# Mutations in a minibinder against 2-iminobutanoate/2-iminopropanoate deaminase

The target is 2-iminobutanoate/2-iminopropanoate deaminase from Actinomycetes.

Target sequence: MRRKSISVPGLDHDDQPGPAAVTVTGAIGGLLVTGGISGHDPETGEIPKKAADEVAQAFANLRAILDAADCTPENVAKITIFTTDRSIREHVTREWLAMFPDPESRPVCHTLVQQLTGMRLQLDCLAVLAAQA

Starting binder sequence: GLNMEKVGDVVAISVFGELSEEEFEELLKEALELAKEVLASGKYELSKITVEKRKGNQVVFIFIRKDANN

All structures and effects on binding are computed predictions rather than measurements.

## A12M

The A12M mutant's affinity for the target is estimated to be far lower than that of the parent sequence, meaning the best design so far. Ala12, on the binder's second strand, rests against Leu97 in a target helix. With methionine, no reliable binding arrangement emerges, which suggests that the long side chain lacks room. Alanine stays.

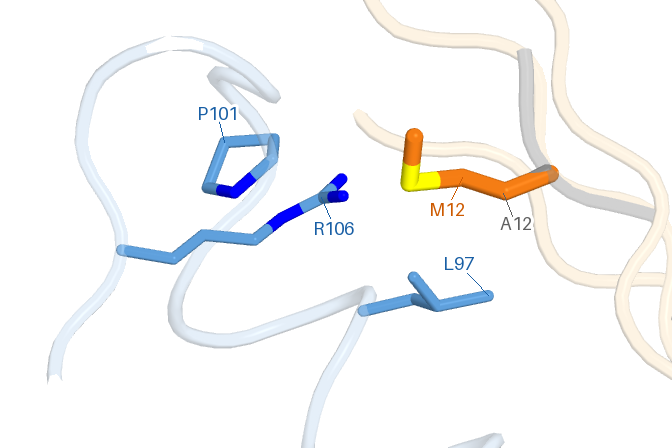
A12M beside target Leu97, Pro101 and Arg106, with the old side chain in gray, the new one in orange and target residues in blue. In every panel, a dashed line is a polar contact in that particular model; the text follows the consensus of the predictions, so the two can differ.

## A12V

A12V is predicted to be strongly unfavorable for binding. Valine is a smaller step up from alanine, but it branches right beside the backbone, and the binder again cannot be placed with confidence. The fit against target Leu97 may leave space for little more than a methyl group, and the mutation is dropped.

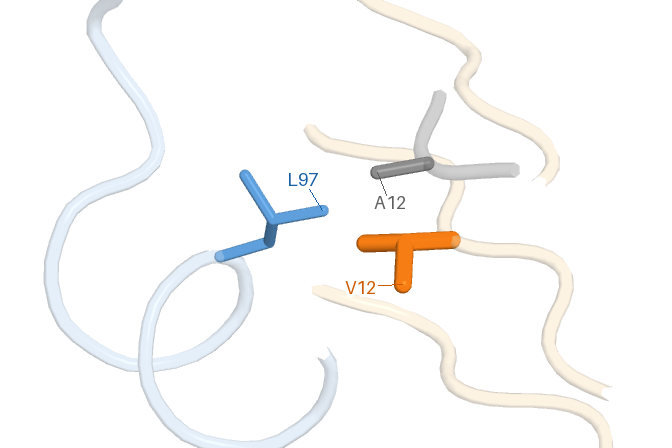
A12V shown with target Leu97.

## V60L

For the V60L mutant, we would expect much weaker binding than for the parent sequence. Val60, on the binder's fourth strand, lies against target Ala98 and Pro101, where a helix gives way to a loop. Leucine is also hydrophobic, yet it yields no dependable complex, perhaps because it reaches too far for this spot. Valine is retained.

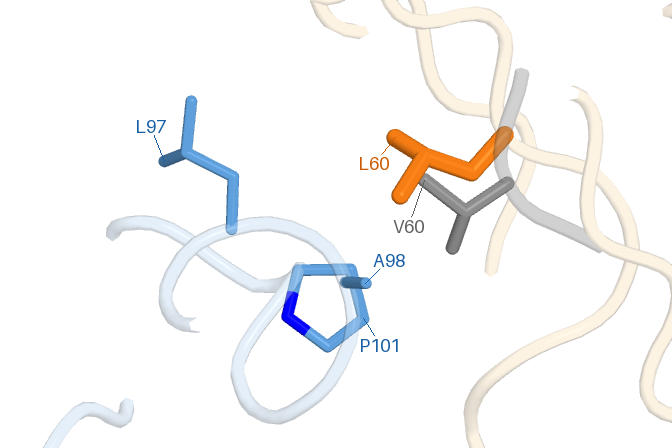
V60L shown with target Leu97, Ala98 and Pro101.

## K55V

The K55V mutant's predicted engagement with the target remains about steady. Lys55, in a binder loop, touches target Thr72. Valine keeps that contact and adds target Glu74, while binder Gln58 comes to rest on target Pro101. These additions bring no clear benefit, so the parent sequence is unchanged.

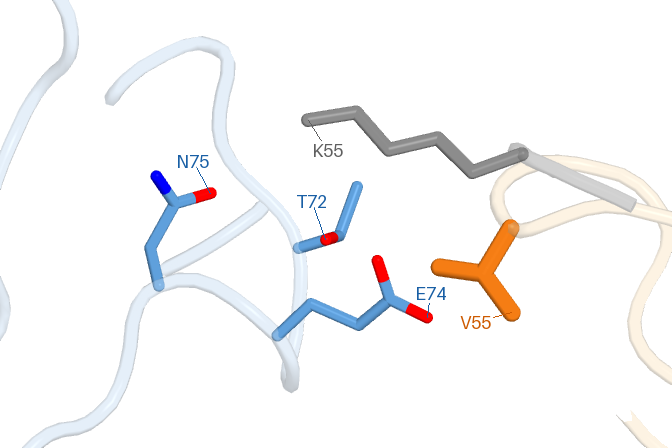
K55V near target Thr72, Glu74 and Asn75.

## F16Y

The affinity of the F16Y mutant is estimated to be close to that of the parent sequence. On the binder's second strand, either ring lies against the target loop formed by Pro101, Asp102 and Pro103. The ring presumably does the work, with little contribution from tyrosine's hydroxyl group. Phenylalanine is kept.

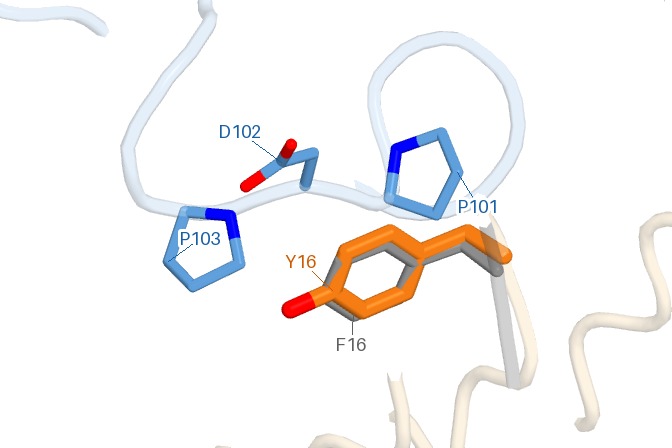
F16Y alongside target Pro101, Asp102 and Pro103.

## E5W

E5W is computed to be highly unfavorable. Glu5, on the binder's first strand, forms a salt bridge with Arg106 in a target loop. Tryptophan replaces the negative charge with a bulky ring system, and the mutant has no well-defined position on the target. Either the lost charge or the added bulk could be responsible. Glutamate stays.

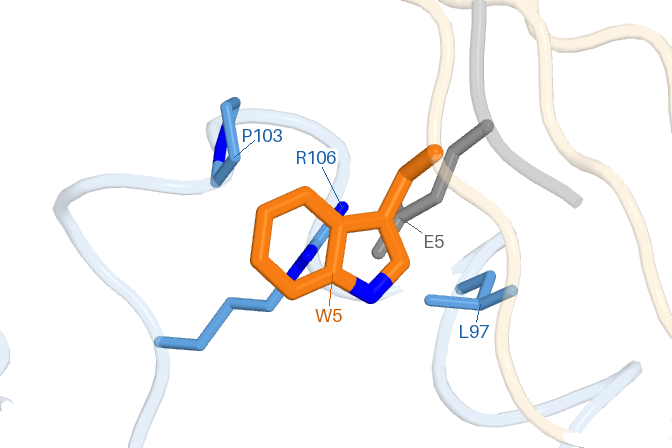
E5W with target Leu97, Pro103 and Arg106.

## S14E

We would expect the S14E mutant to bind more weakly than the parent sequence. Ser14, on the binder's second strand, touches target Pro101. Glutamate preserves this contact and gains a salt bridge to target Arg106, so the contacts do not explain the decline. One possibility is the cost of placing another carboxylate near binder Glu5, which already pairs with that arginine. Serine is retained.

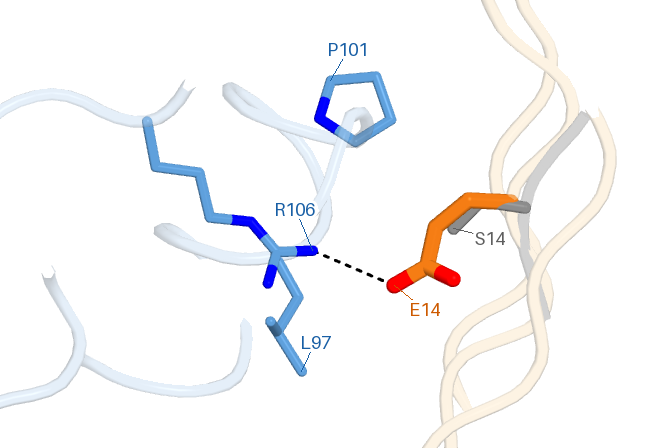
S14E with target Leu97, Pro101 and Arg106.

## V60I

The V60I mutant's modelled engagement with the target weakens. Isoleucine touches target Ala98 and Pro101 just as valine does, and binder Lys55 gains a salt bridge with target Glu74. No lost contact accounts for the result, but together with V60L it suggests that even one extra carbon fits poorly here. The mutation is not adopted.

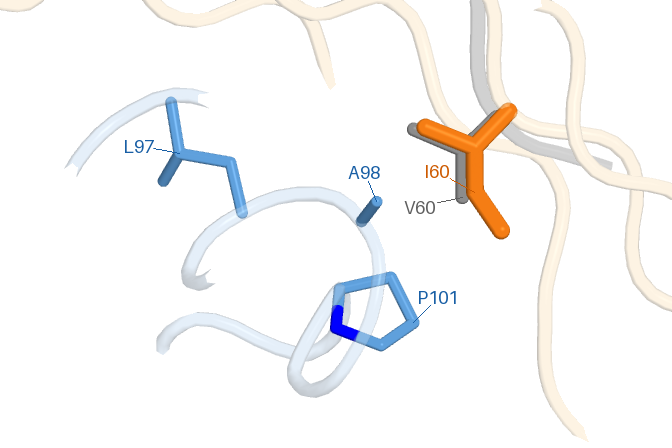
V60I beside target Leu97, Ala98 and Pro101.

## I62V

The I62V mutant's affinity is estimated to be higher than that of the parent sequence. Ile62, on the binder's fourth strand, meets Arg94, Leu97 and Ala98 of the target helix, whereas valine reaches only Arg94. Elsewhere, binder Val10 gains contact with target Glu90, and binder Lys48 settles against target Glu95 and Ala98.

A plausible reading is that the shorter side chain lets the sheet sit better on the helix, while retaining the β-branching that suits a strand. This mutant becomes the parent sequence.

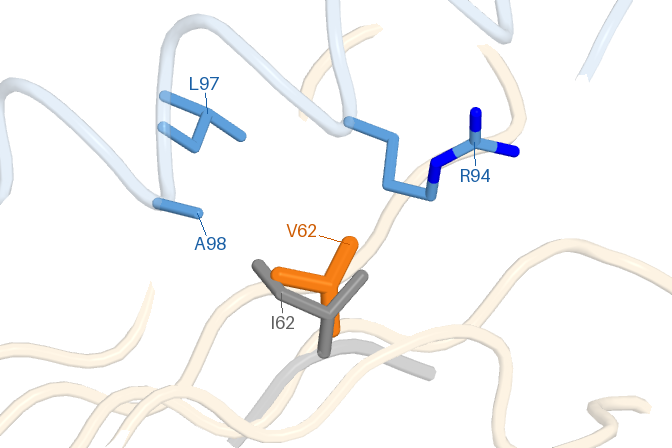
I62V with target Arg94, Leu97 and Ala98.

## K43L

K43L is predicted to be favorable for binding. Neither lysine nor leucine at this binder loop position makes lasting contact with the target, and the only change elsewhere is that binder Arg54 no longer rests on target Thr72. The contacts do not explain the gain, which might reflect an effect on the binder's own fold or charge. The parent sequence now carries I62V+K43L.

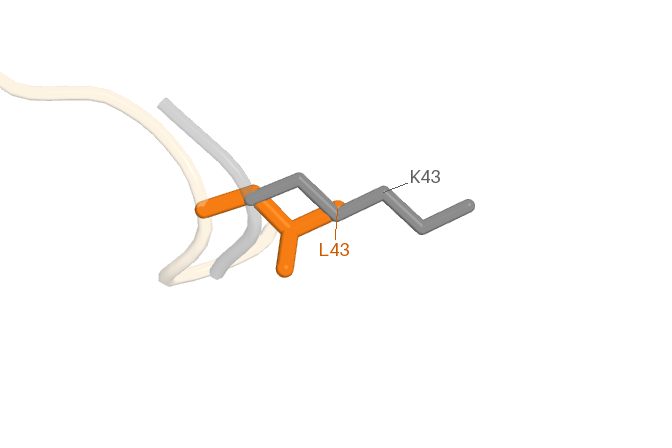
K43L, with no target residue near enough to be drawn.

## G56R

For the G56R mutant, we would expect far weaker binding than for the parent sequence. Neither residue holds a steady target contact from this binder loop. Nearby, binder Arg54 and Lys55 gain salt bridges with target Asp70 and Glu74, respectively. However, binder Val7 leaves target Pro17, and target Arg94 loses both its hydrogen bond with binder Ser47 and its packing against binder Lys48.

Glycine permits backbone angles that other residues resist, so replacing it may reshape the loop and shift the binder. Gly56 stays.

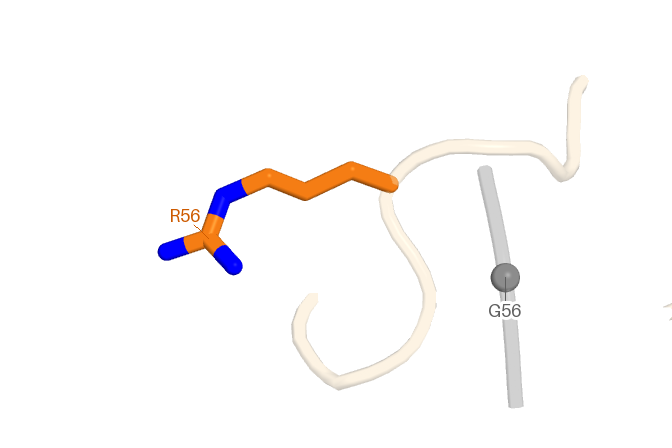
G56R, with the old binder superimposed on the new pose and no target residue near enough to be drawn.

## E5R

The E5R mutant's predicted engagement with the target fades sharply. The salt bridge to target Arg106 gives way to two neighboring positive charges. Binder Arg5 does form a hydrogen bond to the backbone of target Gln16, and binder Val7 and Arg54 find new packing, although binder Gln58 loses target Pro101. Together with E5W, this points to a need for negative charge opposite Arg106. Glutamate is retained.

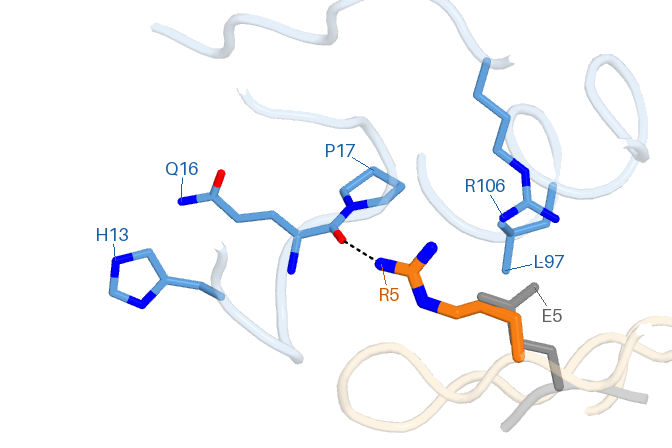
E5R among target His13, Gln16, Pro17, Leu97 and Arg106.

## V62I

The V62I mutant's affinity is estimated to be far lower than that of the parent sequence. Restoring isoleucine recovers its contacts with target Leu97 and Ala98. Binder Val7 also moves from target Pro17 to Leu97, and binder Arg54 pairs with target Asp67. Meanwhile, binder Val10 loses target Glu90, and binder Ser47 loses its hydrogen bond to target Arg94.

Both directions of this exchange support the inference that the larger side chain makes its own contacts at the expense of the overall fit. Val62 is kept.

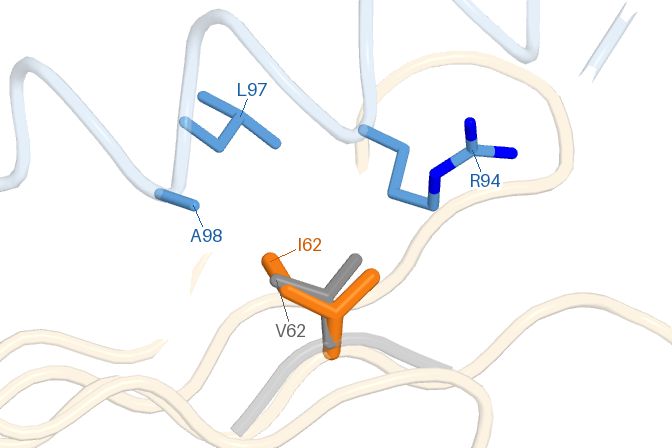
V62I with target Arg94, Leu97 and Ala98.

## D9L

D9L is computed to be strongly unfavorable. Asp9 sits in the loop between the binder's first two strands, close to the like charge of target Glu90. Leucine removes that apparent repulsion, yet no trustworthy complex results. Aspartate often stabilizes tight turns, and such a role may outweigh the charge penalty. The parent sequence stands.

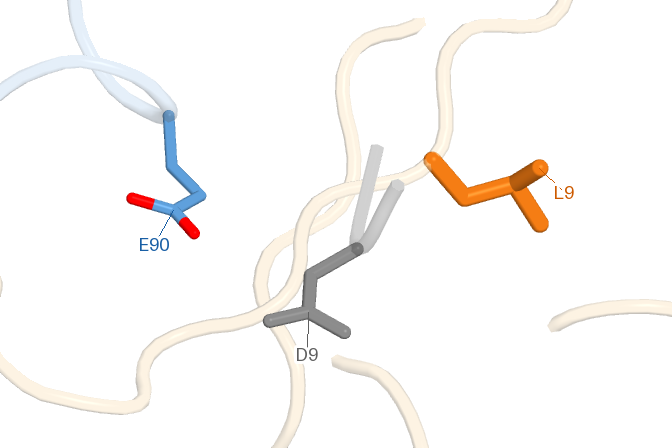
D9L near target Glu90, with the mutant superimposed on the earlier design's pose.

## T50Y

We would expect the T50Y mutant to bind much more weakly than the parent sequence. Thr50, on the binder's third strand, only grazes target Ala98. Tyrosine makes fuller contact there, and binder Arg54 gains a salt bridge to target Asp67. Yet binder Val7 loses target Pro17, while binder Ser47 and Lys48 let go of target Arg94. The large ring may lever the sheet out of position. Threonine stays.

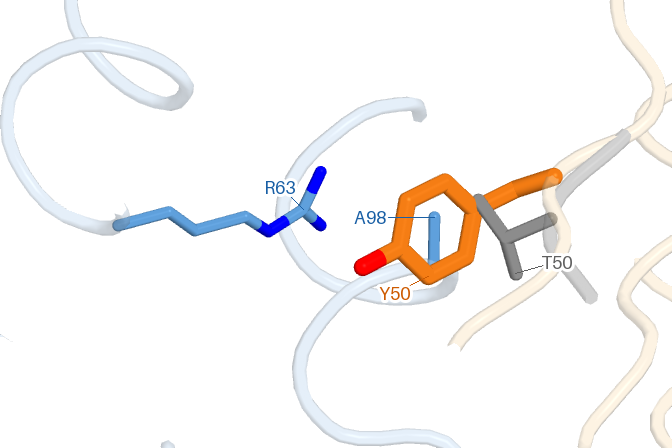
T50Y beside target Arg63 and Ala98.

## A12L

The A12L mutant's modelled engagement with the target falls steeply. Whereas alanine fits against target Leu97, leucine leaves the binder's placement uncertain. As with methionine and valine, added hydrophobic surface seems unable to make up for crowding, and alanine is kept.

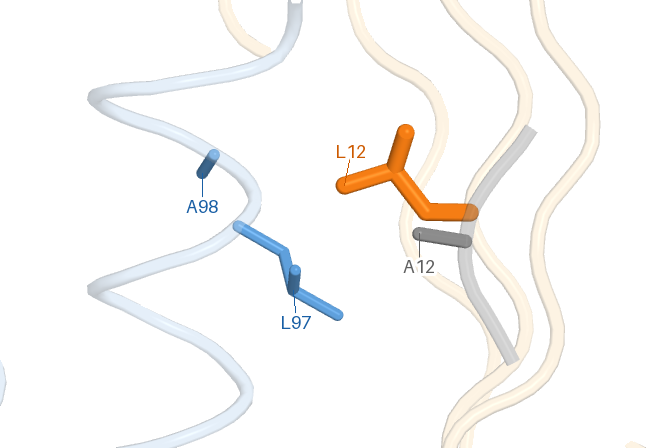
A12L with target Leu97 and Ala98.

## A12F

The affinity of the A12F mutant is estimated to be far below that of the parent sequence. A rigid aromatic ring replaces the methyl group facing target Leu97, and no convincing complex is found. Flexible, branched and aromatic replacements all fare alike, making size the likeliest cause. The mutation is discarded.

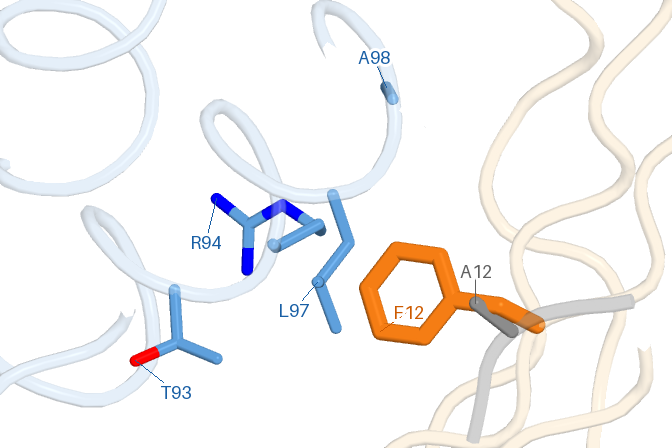
A12F among target Thr93, Arg94, Leu97 and Ala98.

## D9F

D9F is predicted to be highly unfavorable. Like leucine, phenylalanine removes the negative charge near target Glu90 and leaves the binding arrangement unresolved. This binder loop may need aspartate's polarity or its backbone preferences, though two hydrophobic replacements cannot distinguish between them. Asp9 stays.

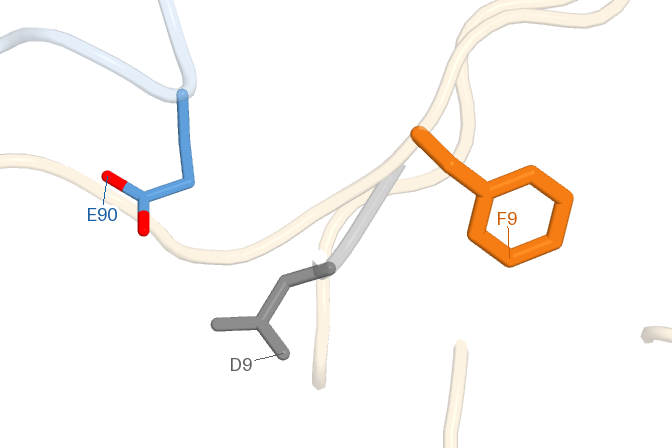
D9F near target Glu90, with the mutant overlaid on the earlier design's pose.

## V60M

For the V60M mutant, we would expect far weaker binding than for the parent sequence. Valine's fit against target Ala98 and Pro101 gives way to a complex that cannot be modelled reliably. Methionine, like leucine and isoleucine, is larger than valine, and its flexibility apparently does not compensate. Valine is retained.

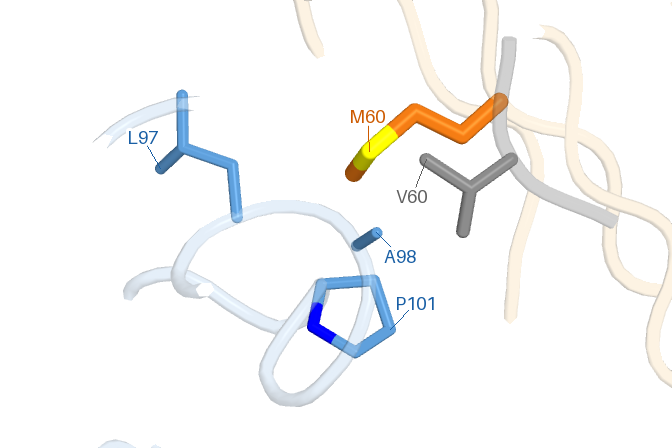
V60M with target Leu97, Ala98 and Pro101.

## I62V+K43L

The best design overall carries I62V+K43L. It is predicted to bind far better than the starting design, and its interface is modelled with confidence.

Final binder sequence: GLNMEKVGDVVAISVFGELSEEEFEELLKEALELAKEVLASGLYELSKITVEKRKGNQVVFVFIRKDANN

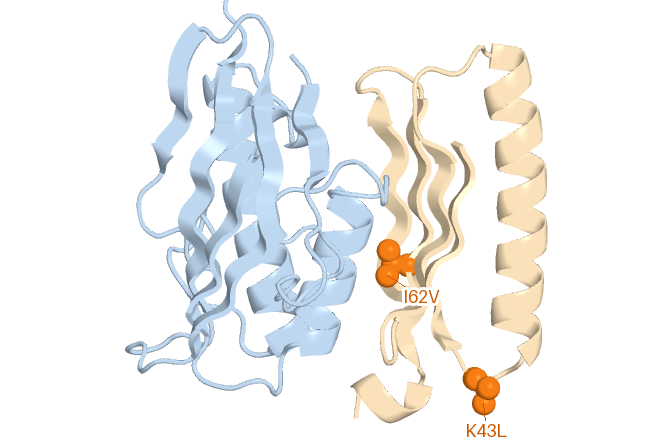
The whole final complex, with the target in pale blue, the binder in pale orange and the side chains changed by I62V+K43L as orange spheres.

## What the target wants from a binder

The predictions favor a sheet that presents compact side chains to the target helix spanning Glu90 to Ala98. On the binder, this means alanine at position 12 against target Leu97, valine at 60 against Ala98 and Pro101, and valine at 62 against Arg94. Binder Val7, Val10 and Ile64 extend this surface, although no mutation tests them. At binder position 16, either phenylalanine or tyrosine covers the target loop from Pro101 to Pro103.

Around this patch, the predictions favor glutamate at binder position 5 to pair with target Arg106, and the small polar residues Ser14 and Thr50. The contacts of binder Ser47 with target Arg94 and binder Val7 with target Pro17 also appear worth preserving, since their loss repeatedly accompanies large predicted declines. In the binder's loops, Asp9, Leu43 and Gly56 are preferred to the alternatives tried, possibly for their effects on its shape.

The changes to avoid, according to these predictions, are added bulk at binder positions 12, 50, 60 and 62, loss of the acid at 5, glutamate at 14, large hydrophobic residues at 9 and arginine at 56. An extra contact or salt bridge appears to count for less than the fit of the whole sheet against the helix.